The binder covers a surface of the target made of an exposed β-strand, the aromatic side chains around it and part of a nearby helix. The target is a YopX protein domain-containing protein from Gammaproteobacteria, possibly just one domain of it, and the binder is a 74-residue minibinder. Nothing here is measured: all structures and effects on binding are computed predictions.

Target sequence: MIEPILENEFHHDGRGPELKRVVWTYEGKILKGFEYYNPEDVYEERNIKNIILEKVEVFSMAGEEVHGSIVANGETKAAIHRIVDSKWKTQFNPRHIADCEHYQIMFYDEIYDVICKSIVASTGRIVGDKKA

Starting binder: GIERFNGPILVYPLEDGSIRVYALHEGKYYELTEESPGVYRYEDEDFEAIVRFDEEEQRFRYVDEEELEELEEQ

Here is the predicted structure of the unmutated complex.
């Protein structure tokens, strides 16, 4: 089962929001979050939105066209979902991820699956982040 | 011939600040070996996966051997 976290309009071709920047911490090896644009906004600094991820334990990235997306059937316009009872999550050591959830974030060109403690969507840039 | 991988990758950060990178091919994860900083590779009889971290785009990207050689010649 999937639960929408934040509903956004998809682009007219069914793809998710435009990913502007992937944000990393600690010498670029720990995923912190994303900066993106909603489909209907002009792609300008004042319209940047962000997603901050708490305690990312593992993530997967795939191109949008090759990822077997599960948000499918058209009843929601959410690009961000919590995957309830995730089979993928069961492949990892439960001791390290007991307080984590599986979130799926669908951007225009790529889809991220993330196991982390929480996800927070907000407006603006992610400030003070380390870059490689 | 050998199939070029363009499927999902898995990135598993370790506590010491390093990462392990895997390719998901036909339902299985294959660990990639870091051959040089930010360049990860796996190859067997069925497929080859080459993934690099693109410093300009700050994203992992799939590459093939020809593309990798061109990038290293810059």

The binder's first strand pairs with the target's, with backbone hydrogen bonds from I9 and V11 to target F59, S60 and M61. Binder L10 rests against target V58, W88 and F92, while binder F53, Q58 and F60 gather around target W24. Each variant mutates the parent, meaning the best binder design so far.

## Variant 1: P13->G

Benchmarked against the parent, P13->G ranks lower for predicted binding. The first-strand proline only grazes target K29, E57 and V58, yet with glycine the binder cannot be placed reliably. Proline may matter here for the way it restrains the backbone.

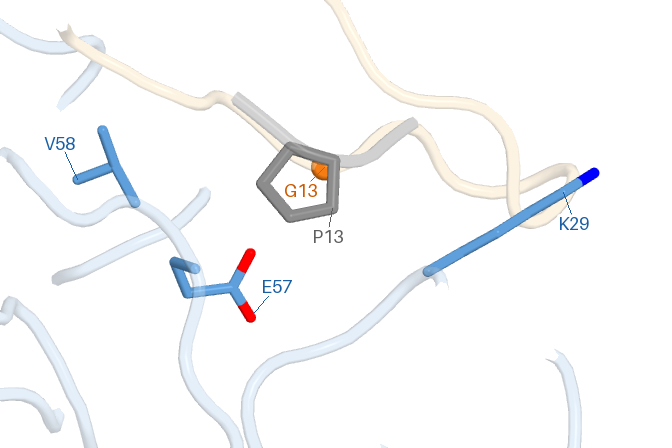
Binder P13->G, with the old side chain in gray, the new residue in orange and target K29, E57 and V58 in blue. In every panel, a dashed line is a polar contact in that particular model; a bond that most other predictions lack is treated as absent in the text.

## Variant 2: V11->I

For V11->I, we'd expect weaker binding than the parent's. Valine lies against target F59 while their backbones hydrogen-bond, but isoleucine leaves the binding mode uncertain. Both are hydrophobic and β-branched, so there may be little room for an extra carbon.

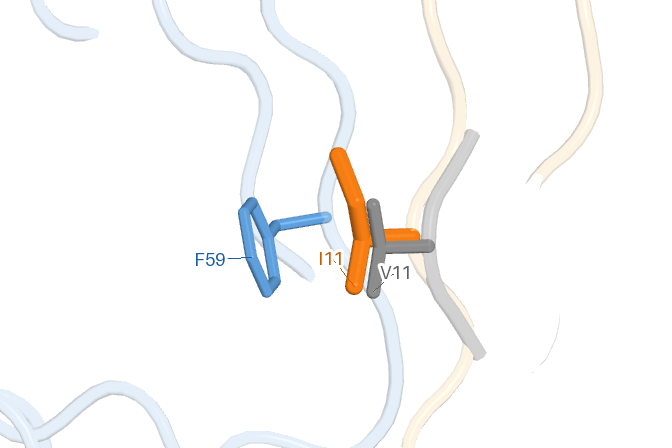
Binder V11->I beside target F59.

## Variant 3: V11->Q

V11->Q leads to a large predicted loss of affinity. Valine's contact with target F59 gives way to a poorly defined complex. Glutamine is longer, polar and less inclined to form a strand, any of which could disturb the pairing.

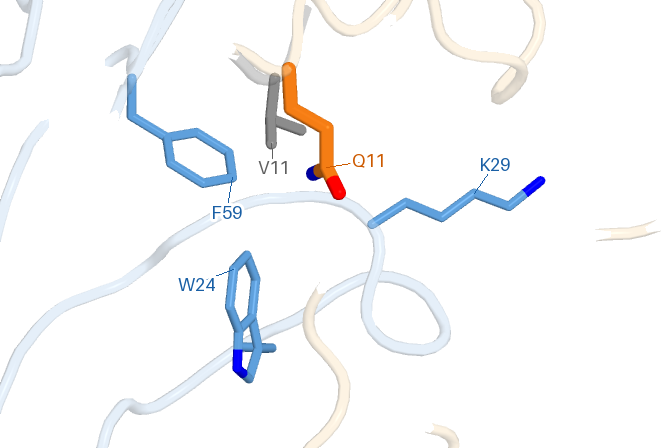
Binder V11->Q with target W24, K29 and F59.

## Variant 4: V11->W

Against the target, V11->W is predicted to make a far worse binder. An aromatic ring might seem a good partner for target F59, but no dependable arrangement replaces the one valine supports. Tryptophan is probably too bulky.

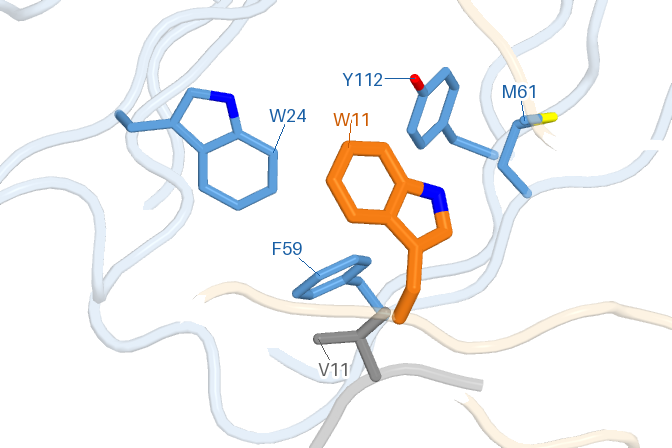
Binder V11->W with target W24, F59, M61 and Y112.

## Variant 5: Y12->I

Compared with the parent, Y12->I ranks higher for predicted binding and becomes the new parent. The first-strand tyrosine leans on target V58, whereas isoleucine only brushes target E57, V58 and F92. Lighter contact does not explain a gain, though a compact, β-branched residue may suit the paired strand better.

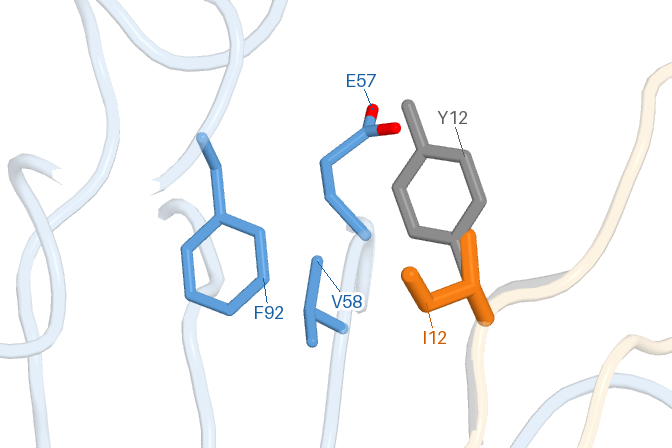
Binder Y12->I with target E57, V58 and F92.

## Variant 6: Q58->H

With Q58->H, we'd expect binding to be much weaker than the parent's. On the seventh strand, histidine keeps glutamine's backbone hydrogen bond and packing with target W24, and also reaches target K131. These contacts do not account for the drop, but they show that an added contact need not help.

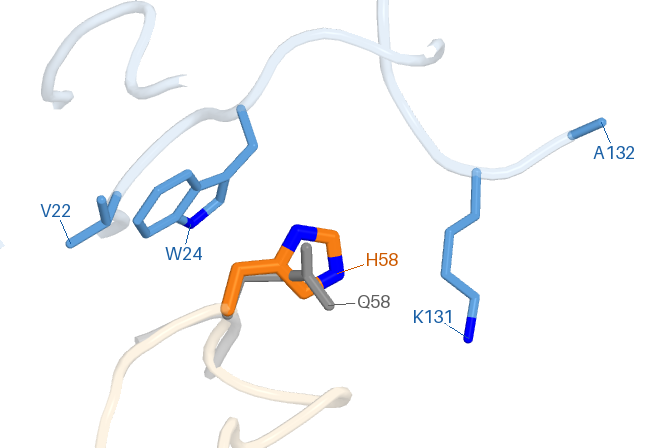
Binder Q58->H with target V22, W24, K131 and A132.

## Variant 7: I12->F

I12->F brings a large loss in predicted affinity. Phenylalanine presses on target V58 and F92, which isoleucine only skims, but binder I19 loses its contact with target K29. The rigid ring may fit locally at the expense of the neighboring strand's position.

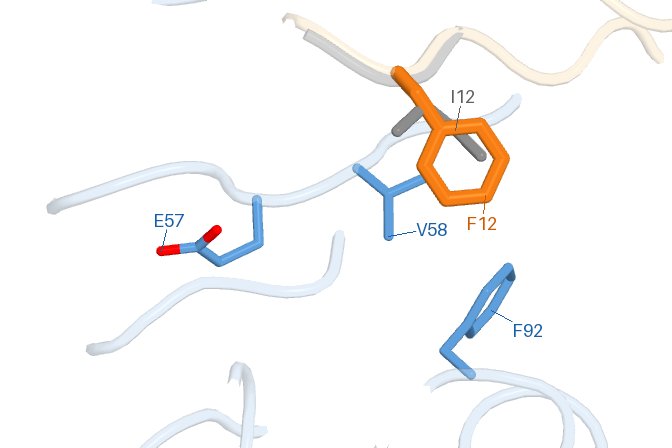
Binder I12->F with target E57, V58 and F92.

## Variant 8: F53->A

F53->A makes for a worse binder in the predictions. The sixth-strand phenylalanine sits against target W24, while alanine has no lasting contact with the target. The likely cost is lost hydrophobic cover for that tryptophan.

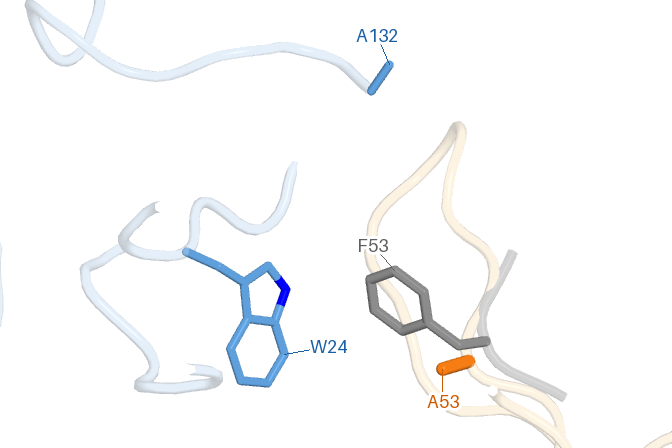
Binder F53->A with target W24 and A132.

## Variant 9: Y29->M

Set against the parent, Y29->M ranks far lower for predicted binding. The third-strand tyrosine hydrogen-bonds to target W88, and with methionine the binder has no reliable placement. The hydroxyl and ring disappear together, so either could be what matters.

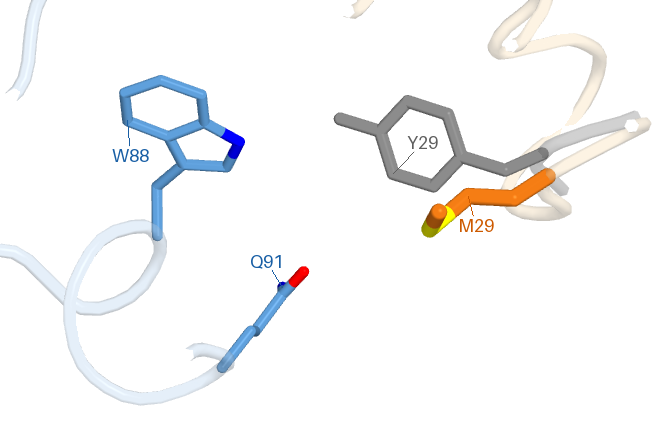
Binder Y29->M with target W88 and Q91.

## Variant 10: Q58->S

For Q58->S, binding is expected to be weaker than the parent's. Serine preserves the backbone hydrogen bond to target W24 but loses glutamine's packing against it. Since histidine keeps both and fares worse still, glutamine's particular shape or polarity seems to count.

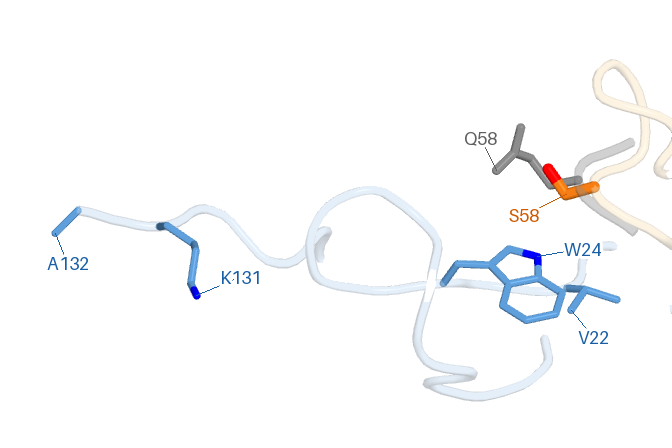
Binder Q58->S with target V22, W24, K131 and A132.

## Variant 11: V11->R

V11->R gives a steep fall in predicted affinity. The parent's pairing with target F59 is replaced by an uncertain docking. A long, charged side chain is probably hard to accommodate where a small hydrophobic one sits.

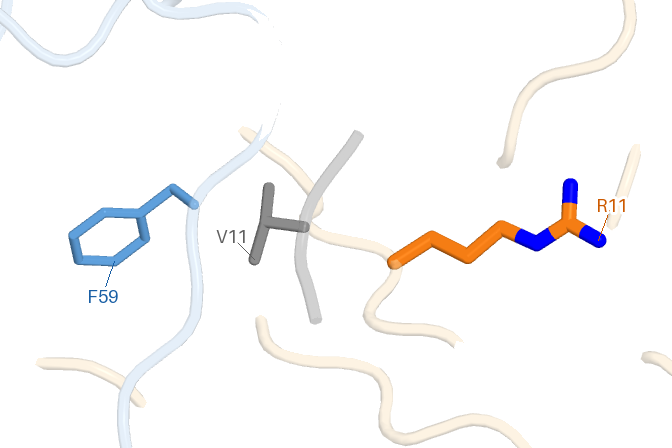
Binder V11->R beside target F59.

## Variant 12: S18->T

Against the target, S18->T is predicted to leave binding essentially unchanged, and the parent keeps serine. Neither residue holds a steady contact with the target from this second-strand position, consistent with the added methyl group having little effect.

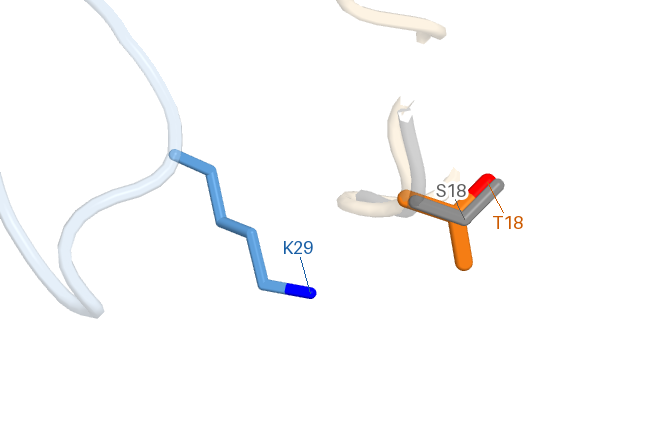
Binder S18->T near target K29.

## Variant 13: L24->Y

Benchmarked against the parent, L24->Y ranks higher for predicted binding and is carried forward. Neither second-strand residue touches the target consistently in this comparison. Elsewhere, binder I12, P13 and R59 gain packing on target F92, F59 and E110 respectively, while R59 loses its hydrogen bond to the backbone of target L19. The benefit may come indirectly from how the binder sits.

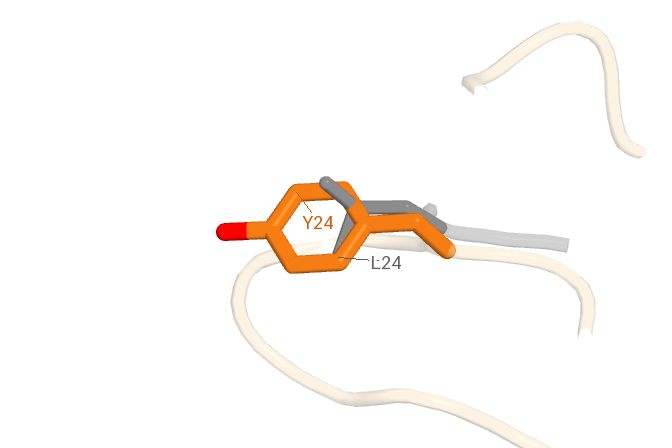
Binder L24->Y, with no target residue close enough to be drawn.

## Variant 14: V11->Y

For V11->Y, we'd expect far weaker binding than the parent's. Valine fits against target F59, but tyrosine yields no trustworthy complex. Every replacement tried here is larger than valine, which suggests a size limit regardless of polarity.

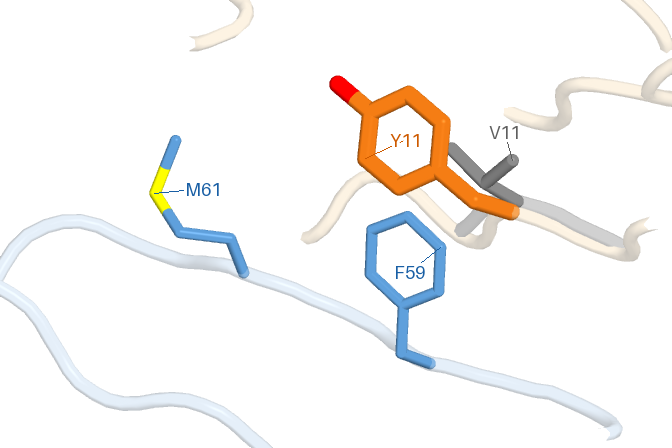
Binder V11->Y with target F59 and M61.

## Variant 15: I19->A

I19->A leaves predicted affinity about level and is not adopted. Shortening this second-strand side chain removes its contact with target K29, and binder I12 stops packing against target F92. Neither contact appears essential, so losing the K29 contact is unlikely to explain the I12->F result alone.

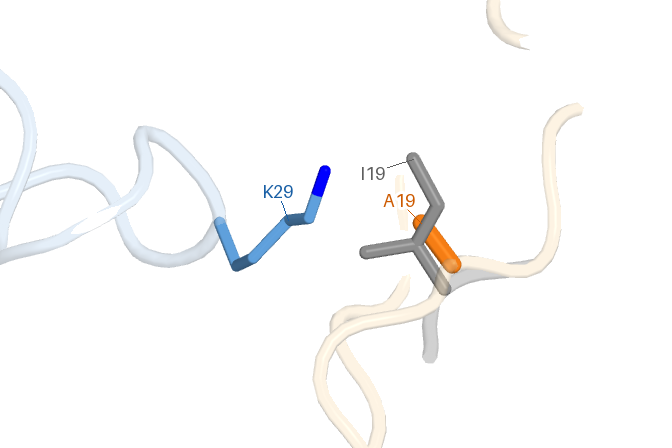
Binder I19->A near target K29.

## Variant 16: P8->A

P8->A makes for about as good a binder in the predictions, and proline stays. In the loop before the first strand, proline rests on target A62, whereas alanine lightly touches target S60, M61 and A62. The binder shifts and its I9 gains packing on target M61, perhaps offsetting the loss.

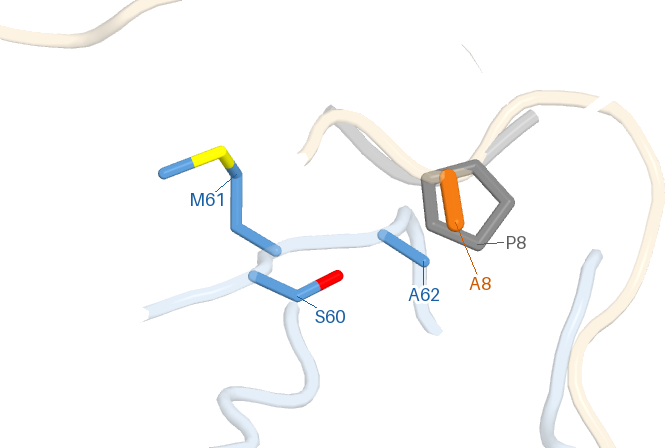
Binder P8->A with target S60, M61 and A62.

## Variant 17: I9->E

Relative to the parent, I9->E ranks far lower for predicted binding. Isoleucine's backbone hydrogen-bonds to target S60 and M61, but the glutamate variant cannot be positioned with confidence. Glutamate has the same backbone groups, so its charge or lower strand preference probably undermines the pairing.

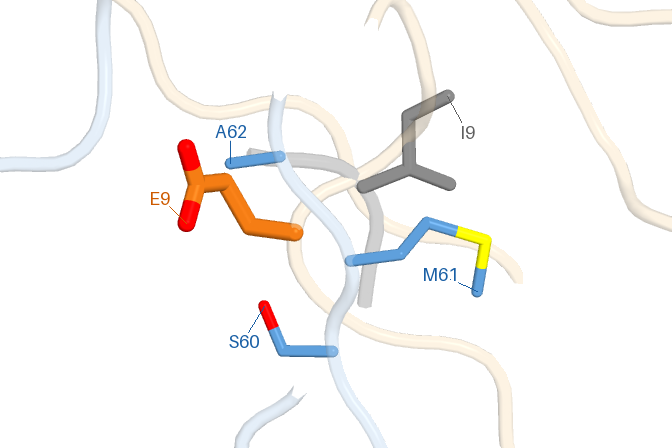
Binder I9->E laid onto the parent's pose, with target S60, M61 and A62.

## Variant 18: R4->L

With R4->L, we'd expect stronger binding than the parent's, and this variant becomes the parent. Neither arginine nor leucine makes a persistent target contact from this loop near the N-terminus. The contacts leave the gain unexplained, though a change in loop shape or overall charge could contribute.

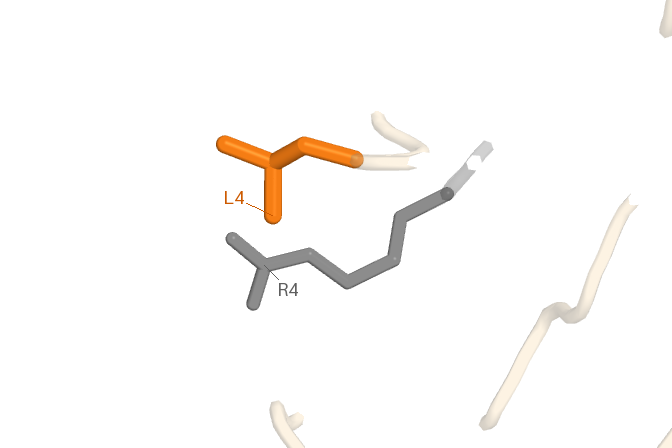
Binder R4->L, with no target residue close enough to be drawn.

## Variant 19: Y24->K

Y24->K gives roughly equal predicted affinity, so tyrosine stays. In the current parent, Y24 does reach the target, hydrogen-bonding to the backbone of target S69 and lying against S69 and I70. Lysine loses these contacts, and binder P8 leaves target I70, while binder I9 gains packing on target M61. Either that compensates or the contacts with this target helix add little.

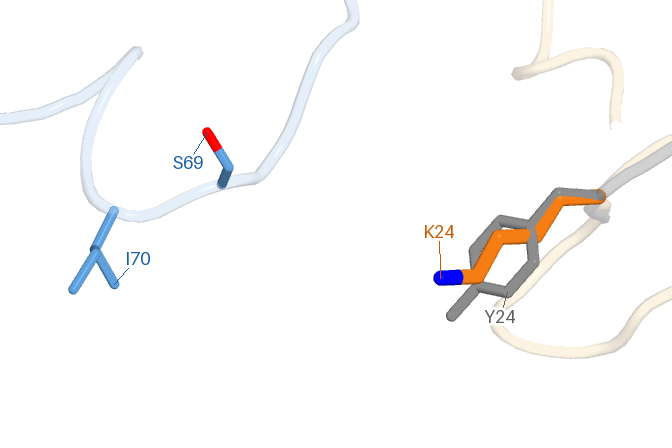
Binder Y24->K with target S69 and I70.

## The resulting design

The best design is variant 18, which carries R4->L/Y12->I/L24->Y. It ranks far above the starting binder for predicted binding, and its interface is modelled with confidence.

Final binder: GIELFNGPILVIPLEDGSIRVYAYHEGKYYELTEESPGVYRYEDEDFEAIVRFDEEEQRFRYVDEEELEELEEQ

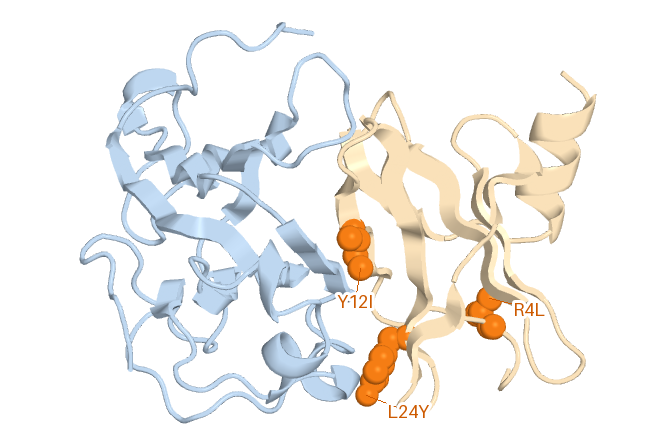
The final complex, with the target in pale blue, the binder in pale orange and the side chains of R4->L/Y12->I/L24->Y as orange spheres.

## What this target wants from a binder

The predictions favor a binder strand paired with target F59 to M61 and built from compact hydrophobic residues. Binder position 11 is best left as valine, since even isoleucine is unfavorable and larger polar, charged or aromatic residues are much more so. Isoleucine is preferred to glutamate at 9 and to tyrosine or phenylalanine at 12, and proline to glycine at 13. Binder L10 lies against target V58, W88 and F92, although no variant tests it.

Around that strand, the predictions favor covering target W24 with an aromatic ring at binder position 53 and glutamine at 58, and keeping binder Y29 to hydrogen-bond with target W88. Alanine at 53, serine or histidine at 58 and methionine at 29 are best avoided. Binder F60 also meets target W24, and binder R59 forms a salt bridge with target E110, but both are untested.

The periphery looks more tolerant, with the mutations tried at binder positions 8, 18 and 19 making little predicted difference. Leucine is favored over arginine at 4, and tyrosine over leucine at 24, where lysine does about as well as tyrosine. Such outlying positions are worth exploring, while adding bulk within the paired strand is consistently disfavored.